# Mutating a minibinder against P53 and DNA damage-regulated protein 1

The target is P53 and DNA damage-regulated protein 1 from Digenea.

Target sequence: MTLNVEQQKLISHLEQIEEVGELVLAKQEQCVQCDKSRQHTREALRALFKLQNTSKHWIMLSNQFFCVPHDNLKQALEDDLKVYNNEIEKNRKEIKEDIKLLNELEGTTCLKGFDLISLSKADTDVF

Starting binder sequence: SESLSPEEMAAIDPEEVAKLMAKLTAVAEKYEALGDEAKGRKLVAELSEKFLKENGISASVEVQLIKEGMILFIFKN

Structure prediction before any mutation:
């Protein structure tokens, strides 16, 4: 409770840097998971191509078994690929924007204006 | 050589299907986290075959896709 205003301002700035860094890591993980789903969907479409002589397929969805026509299942999986592709592209754009913000926050830190000693302990959990 | 009967599948208690789905999802998530998705799919297929046998349905199961909320089965007679 004895931090002065300049120390509180520095801590708040470092907390903002940490928050943006955590957002980048979360979006990177979302991209990894979305890419795995995209890979699995591509594998399923390849399997359906081998089974194109089968008119219907069984799936488990919403805690129920469904028998779905081949063309309907194929179209649903193709539509899912479009969603995954769009989400990955959106996430990549947001990651680029967040990294740019992170660089700006680090480049405009009050450390440049105050000649302060390193606060490596305050930011060790981020890096 | 006969495909699965929709009437037999519809006769299965929906609560038991929900329990199966939860178990299959947990197995798939475990083996995805371990980096061994192929083993996860194999175990999911084996559990599904056991479940169907317990409900009077004899079928060989191969799993092609496991994703949030859906499992695609290949059944062989």
């Amino acid at each position: 409770m004895t931090l002065n205003v300049e120390q509180q301002k520095l801590i708040s700035h470092l907390e903002q840097i940490e928050e943006v860094g955590e957002l980048v890591l979360a979006k990177q993980e979302q991209c990894v998971q979305c890419d795995k789903s995209r890979q699995h969907t591509r594998e399923a479409l390849r399997a359906l191509f081998k089974l194109q002589n089968t008119s219907k397929h069984w799936i488990m969805l919403s805690n129920q078994f469904f028998c779905v026509p081949h063309d309907n299942l194929k179209q649903a999986l193709e539509d899912d690929l479009k969603v995954y592709n769009n989400e990955i592209e959106k996430n990549r754009k947001e990651i680029k924007e967040d990294i740019k913000l992170l660089n700006e926050l680090e480049g405009t830190t009050c450390l440049k204006g105050f000649d302060l000693i390193s606060l490596s302990k305050a930011d060790t959990d981020v890096f | 050589s006969e495909s699965l009967s929709p009437e037999e599948m519809a006769a299965i208690d929906p609560e038991e299907v929900a329990k199966l789905m939860a178990k299959l999802t947990a197995v798939a998530e475990k083996y995805e986290a371990l980096g061994d998705e192929a083993k996860g799919r194999k175990l999911v297929a084996e559990l599904s075959e056991k479940f169907l046998k317990e409900n009077g349905i004899s079928a060989s199961v191969e799993v092609q896709l496991i994703k949030e909320g859906m499992i695609l089965f290949i059944f062989k007679n």

All structures here are computed rather than measured, so every effect on binding is a prediction.

1. The first step makes I71G+L72A in the second strand of the starting binder, our initial template. I71 lies against target M60 and shares a backbone hydrogen bond with it, while L72 touches target L73. Predicted binding is greatly reduced, and the mutations are dropped. The binder can no longer be placed reliably. Stripping away hydrophobic surface and loosening the strand with glycine could both contribute, but their effects cannot be separated.

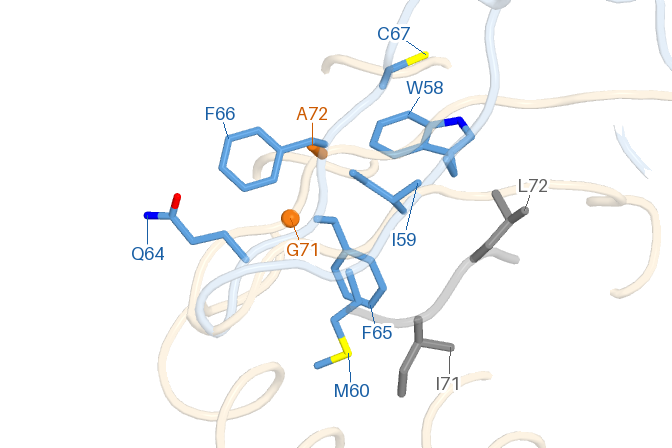
I71G+L72A laid onto the template's pose near target W58, I59, M60 and F65, with old side chains gray, new ones orange and target residues blue. Dashes in these pictures mark polar contacts in a single prediction; some don't hold up in repeat predictions, and the text doesn't count them.

2. Further along that strand, F75K replaces a ring that rests on target W58. The mutation is predicted to impair binding, so F75 stays. Again no dependable pose emerges. A flexible, charged lysine is probably a poor substitute for phenylalanine against the broad surface of a tryptophan.

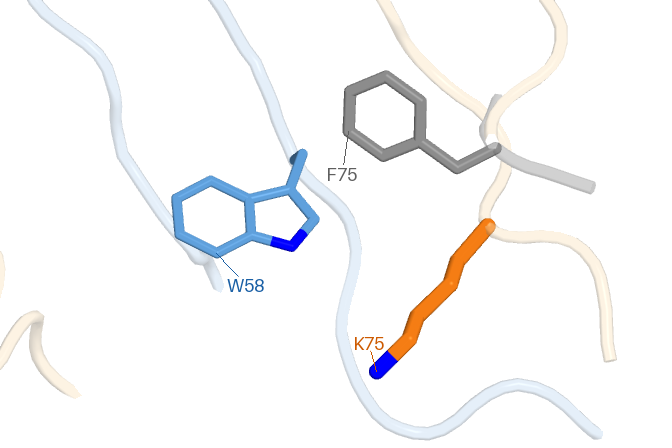
F75K beside target W58.

3. Q64F changes a glutamine in the binder's first strand that touches A47 on a target helix. The modelled interaction gets much stronger, and this variant becomes the template. The ring spreads over target E43, A44 and A47, likely because the small alanines leave room for a flat hydrophobic group to lie close to the helix. Elsewhere, binder L4 gains a backbone hydrogen bond to target W58, and binder P6 and M21 reach target C67 and Q64, respectively.

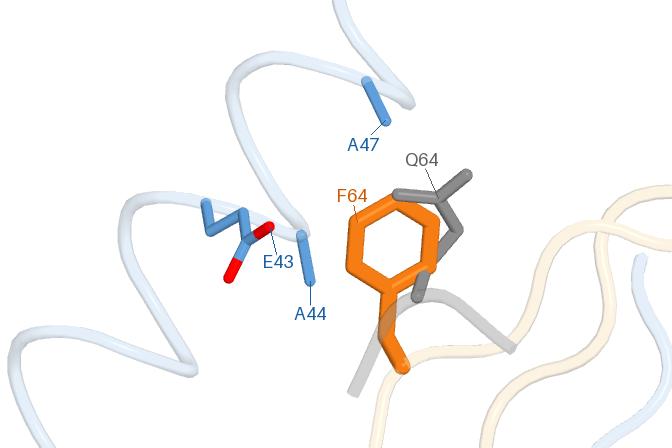
Q64F with target E43, A44 and A47.

4. F64Q+F73L restores that glutamine and also replaces F73, which pairs with the backbone of target W58 and touches target W58, M60 and F65. Predicted binding is reduced, and the template keeps both rings. Binder Q64 reaches only target A47, while binder L73 keeps the backbone bond but packs only against target F65. Given step 3, the reversion could explain the loss by itself, leaving the effect of F73L uncertain.

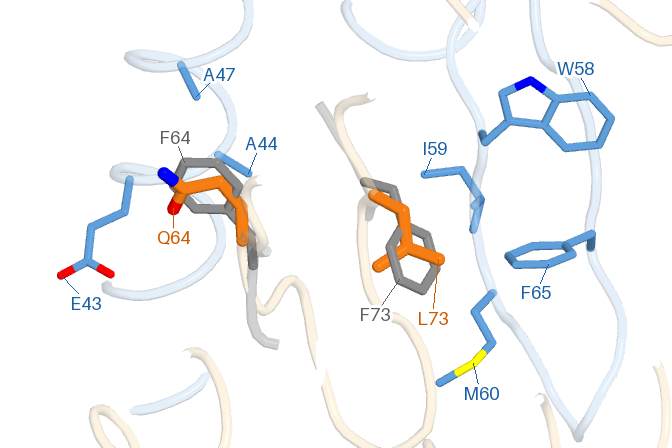
F64Q+F73L with target E43, A44, A47, W58, M60 and F65.

5. In K19E+M70I, the lysine is on the binder's second helix with no lasting target contact, and the methionine is on the second strand against target I59 and L61. The pair is predicted to be harmful and is not kept. I70 only grazes target M60 and L61, and the binder shifts. A shorter, branched side chain may lack methionine's reach, though the charge reversal at 19 could also matter.

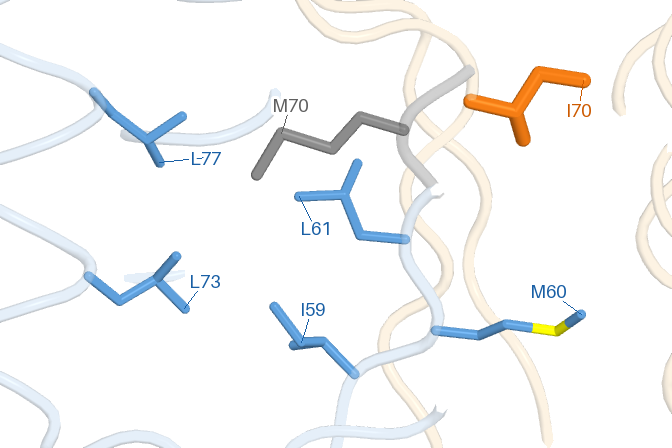
M70I near target I59, M60 and L61.

6. M21N puts a small amide in the second helix, where methionine touches target M60, N63, Q64 and F65. Predicted binding is essentially unchanged, and the template retains M21. Asparagine holds on to target M60 alone, which suggests that methionine's wider contacts add little overall.

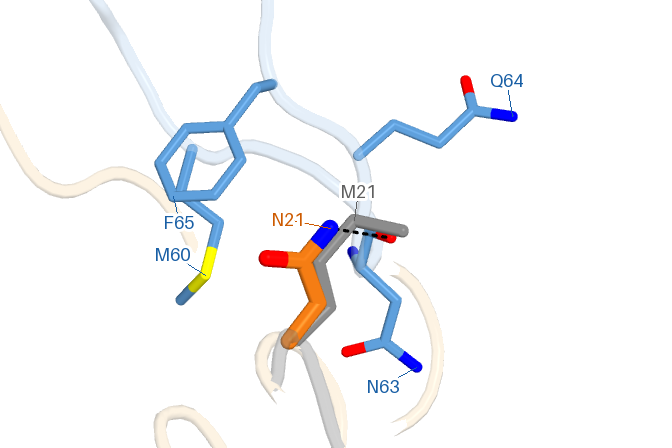
M21N with target M60, N63, Q64 and F65.

7. On the binder's third helix, E37A removes a carboxylate that hydrogen-bonds to target H40. The modelled interaction becomes much weaker, so E37 stays. Alanine finds no stable partner and the binder settles differently. The glutamate probably helps fix the binder's position against the target helix, which a methyl group cannot do.

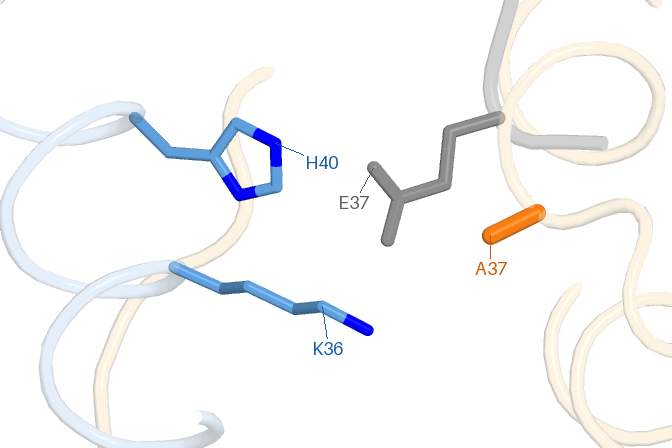
E37A near target K36 and H40.

8. P6L alters the first helix where proline sits against target W58 and C67. This is predicted to impair binding, and proline is retained. Leucine touches the same residues, and binder T25 even gains a hydrogen bond to target N63, so the contacts do not explain the loss.

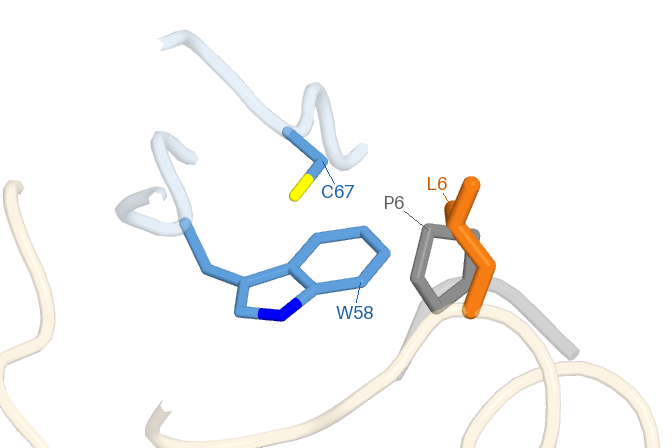
P6L beside target W58 and C67.

9. M70E places an acid where methionine meets target I59 and L61. Predicted binding is sharply reduced, and the template stands. Glutamate merely brushes target L61 and S62 as the binder moves. Burying a charge against aliphatic side chains is costly, and together with step 5 this suggests that the site prefers something both long and nonpolar.

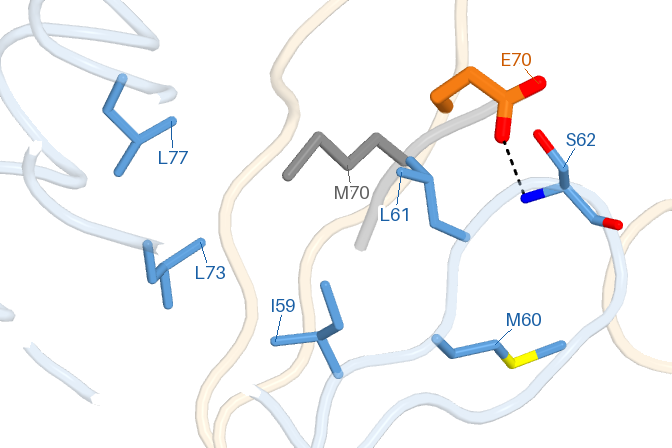
M70E near target I59, M60, L61 and S62.

10. L4S+F64S changes a loop leucine that touches target W58 and makes a backbone hydrogen bond to it, along with the ring covering target E43, A44 and A47. The combination is predicted to be very harmful and is discarded. In the displaced binder, S4 has no persistent contact and S64 scarcely reaches target A44 and A47. Losing the ring is a likely cause, although the share due to L4S is unknown.

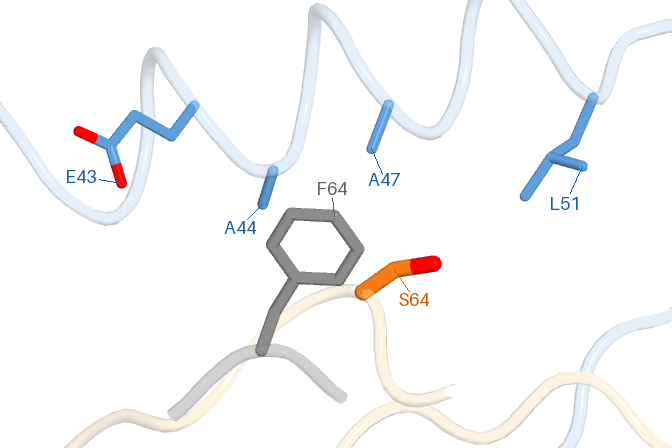
F64S with target E43, A44, A47 and L51.

11. L72V shortens a second-strand side chain that contacts target L73. The modelled interaction gets weaker, so leucine stays. Valine lies against target I59 instead, and binder P6 and M21 lose contacts around target Q64, F65 and C67. Valine generally suits strands, so the trouble is more likely its shorter reach toward the target's helices.

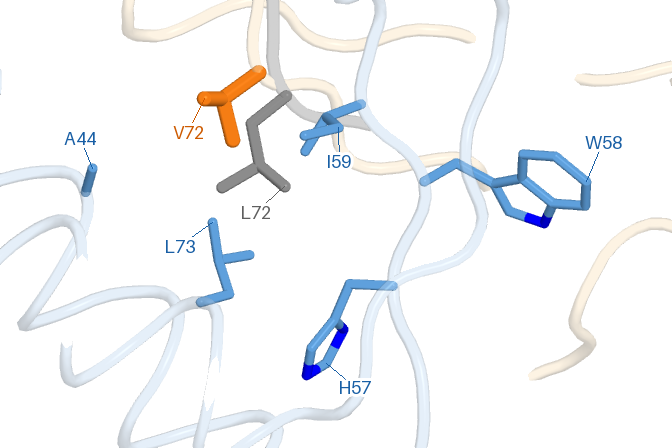
L72V with target A44, H57, W58, I59 and L73.

12. F64D swaps the ring over target E43, A44 and A47 for aspartate. It is predicted to impair binding severely, and F64 remains. No trustworthy placement is found. Like glutamine and serine, aspartate offers little nonpolar surface to the alanines, and target E43 may also repel it.

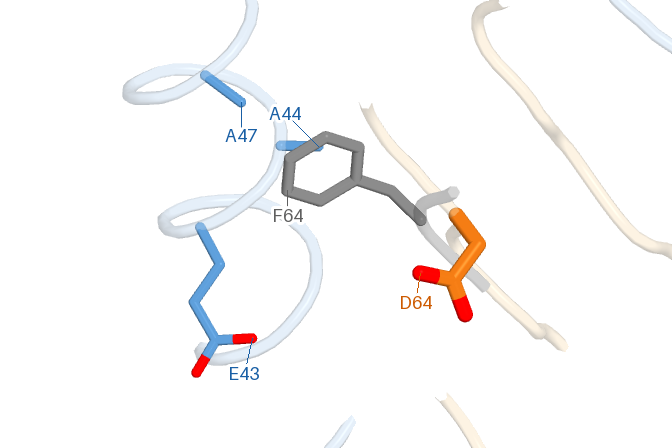
F64D with target E43, A44 and A47.

13. M21A+I71M trims the helix residue touching target M60, N63, Q64 and F65, and changes the strand residue paired with target M60. Predicted binding is improved, and both mutations join F64 in the template. A21 touches target N63 and F65, while M71 preserves the backbone bond and packing with target M60. Binder T25 now hydrogen-bonds to target N63, and binder L65 and L72 lie against target H40 and L48, respectively. A smaller helix residue and a more flexible strand residue may fit together better here, but neither is tested alone.

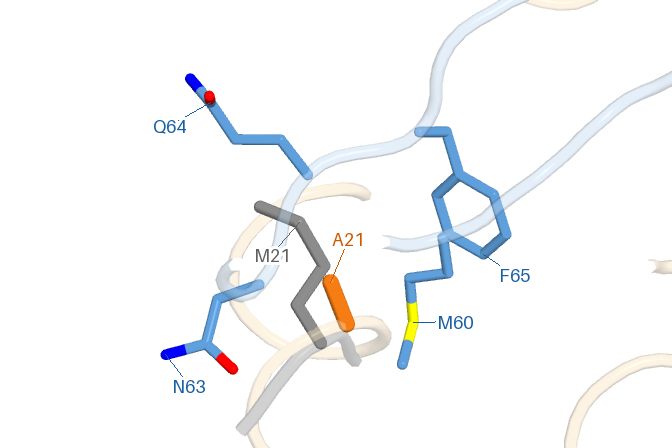
M21A with target M60, N63, Q64 and F65.

14. M9F+I74Y introduces rings at M9, on the first helix against target W58 and F65, and at I74, on the second strand against target L51. Together they are predicted to be harmful, and neither is kept. Both retain their partners, but binder R41 loses its salt bridge to target E43, and binder L72 leaves target L48. The added bulk of either ring may disturb the wider fit.

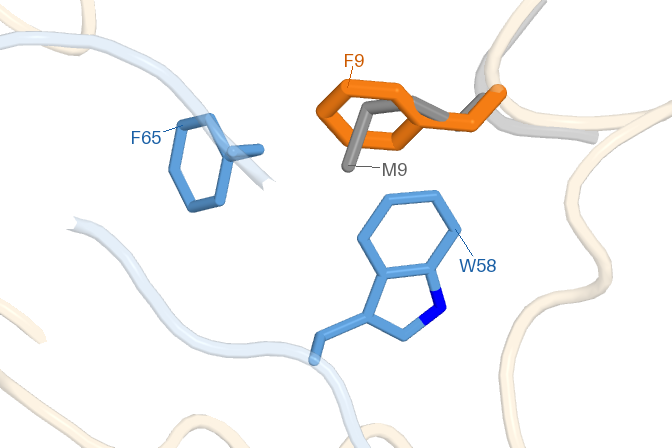
M9F beside target W58 and F65.

15. E29Q neutralizes a second-helix glutamate that has no regular partner on the target. The mutation is predicted to be harmless but brings no clear gain, so it is not adopted. Glutamine finds no partner either, suggesting that this charge matters little to the interface.

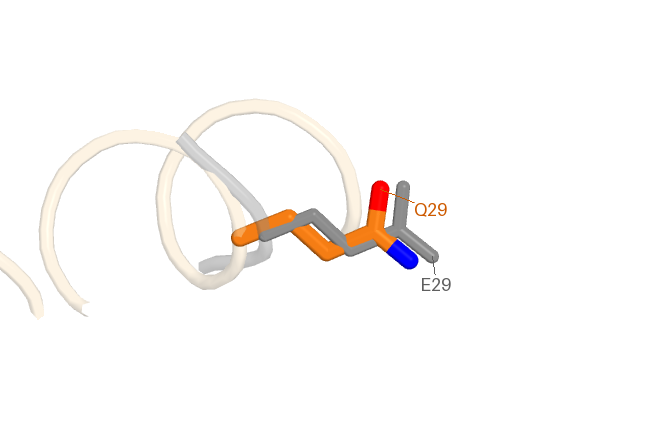
E29Q, with no target residue close enough to draw.

16. L65F enlarges the first-strand residue resting on target H40. Predicted binding is about the same, and the template keeps leucine. The ring only skims the histidine, while binder G69 gains a backbone hydrogen bond with target S62. These changes may offset each other.

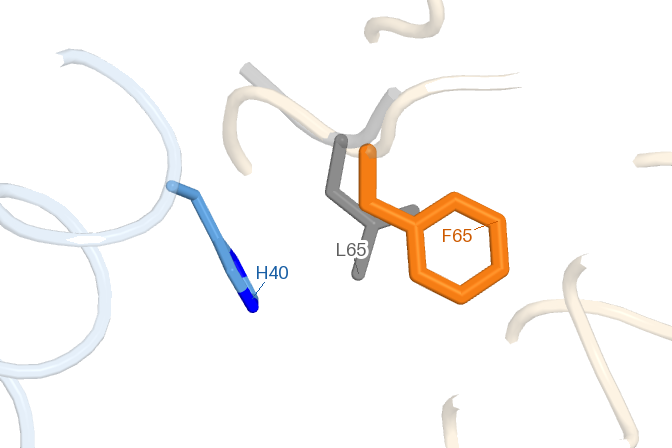
L65F beside target H40.

17. P6M replaces the proline against target W58 and C67 with methionine. The modelled interaction is practically unchanged, and P6 stays. Methionine keeps the same partners, as leucine does in step 8. Its flexibility may make it easier to accommodate, but the contacts do not settle why the two differ.

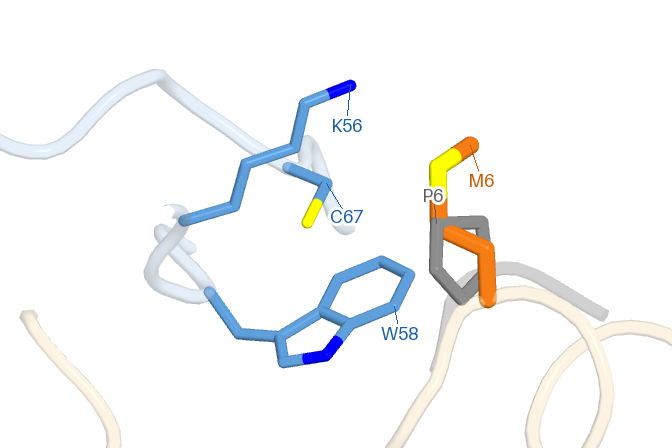
P6M near target K56, W58 and C67.

The best design is the template from step 13, carrying M21A+Q64F+I71M. Its predicted binding is greatly improved over the start, and its interface is modelled with confidence.

Final binder sequence: SESLSPEEMAAIDPEEVAKLAAKLTAVAEKYEALGDEAKGRKLVAELSEKFLKENGISASVEVFLIKEGMMLFIFKN

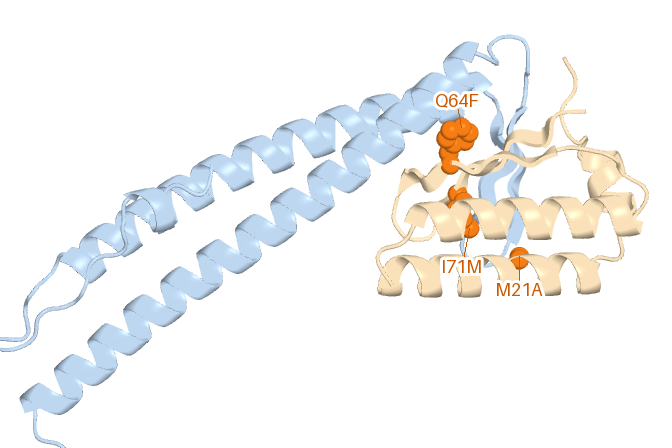
The final complex, with the target pale blue, the binder pale orange and the side chains at M21A, Q64F and I71M as orange spheres.

For this target, the predictions favor a binder strand that pairs with the backbone of target M60 and W58 through positions 71 and 73 and presents substantial hydrophobic side chains. In the final model, binder M70 covers target I59 and L61, binder L72 reaches target L48 and I59, and binder F75 rests on target W58. Against the target helix, the predictions favor phenylalanine at binder position 64, the clearest single gain, and glutamate at 37, which ends up with a hydrogen bond to target H40 and a salt bridge to target K36. Alanine at 21 and methionine at 71 are favored as a pair.

There is some latitude in the binder, since N21, Q29, F65 and M6 are each tolerated, although L6 is not. The predictions argue against putting charge at binder positions 64, 70 or 75, shortening the side chains at 37 or 72, and adding rings at 9 and 74 together.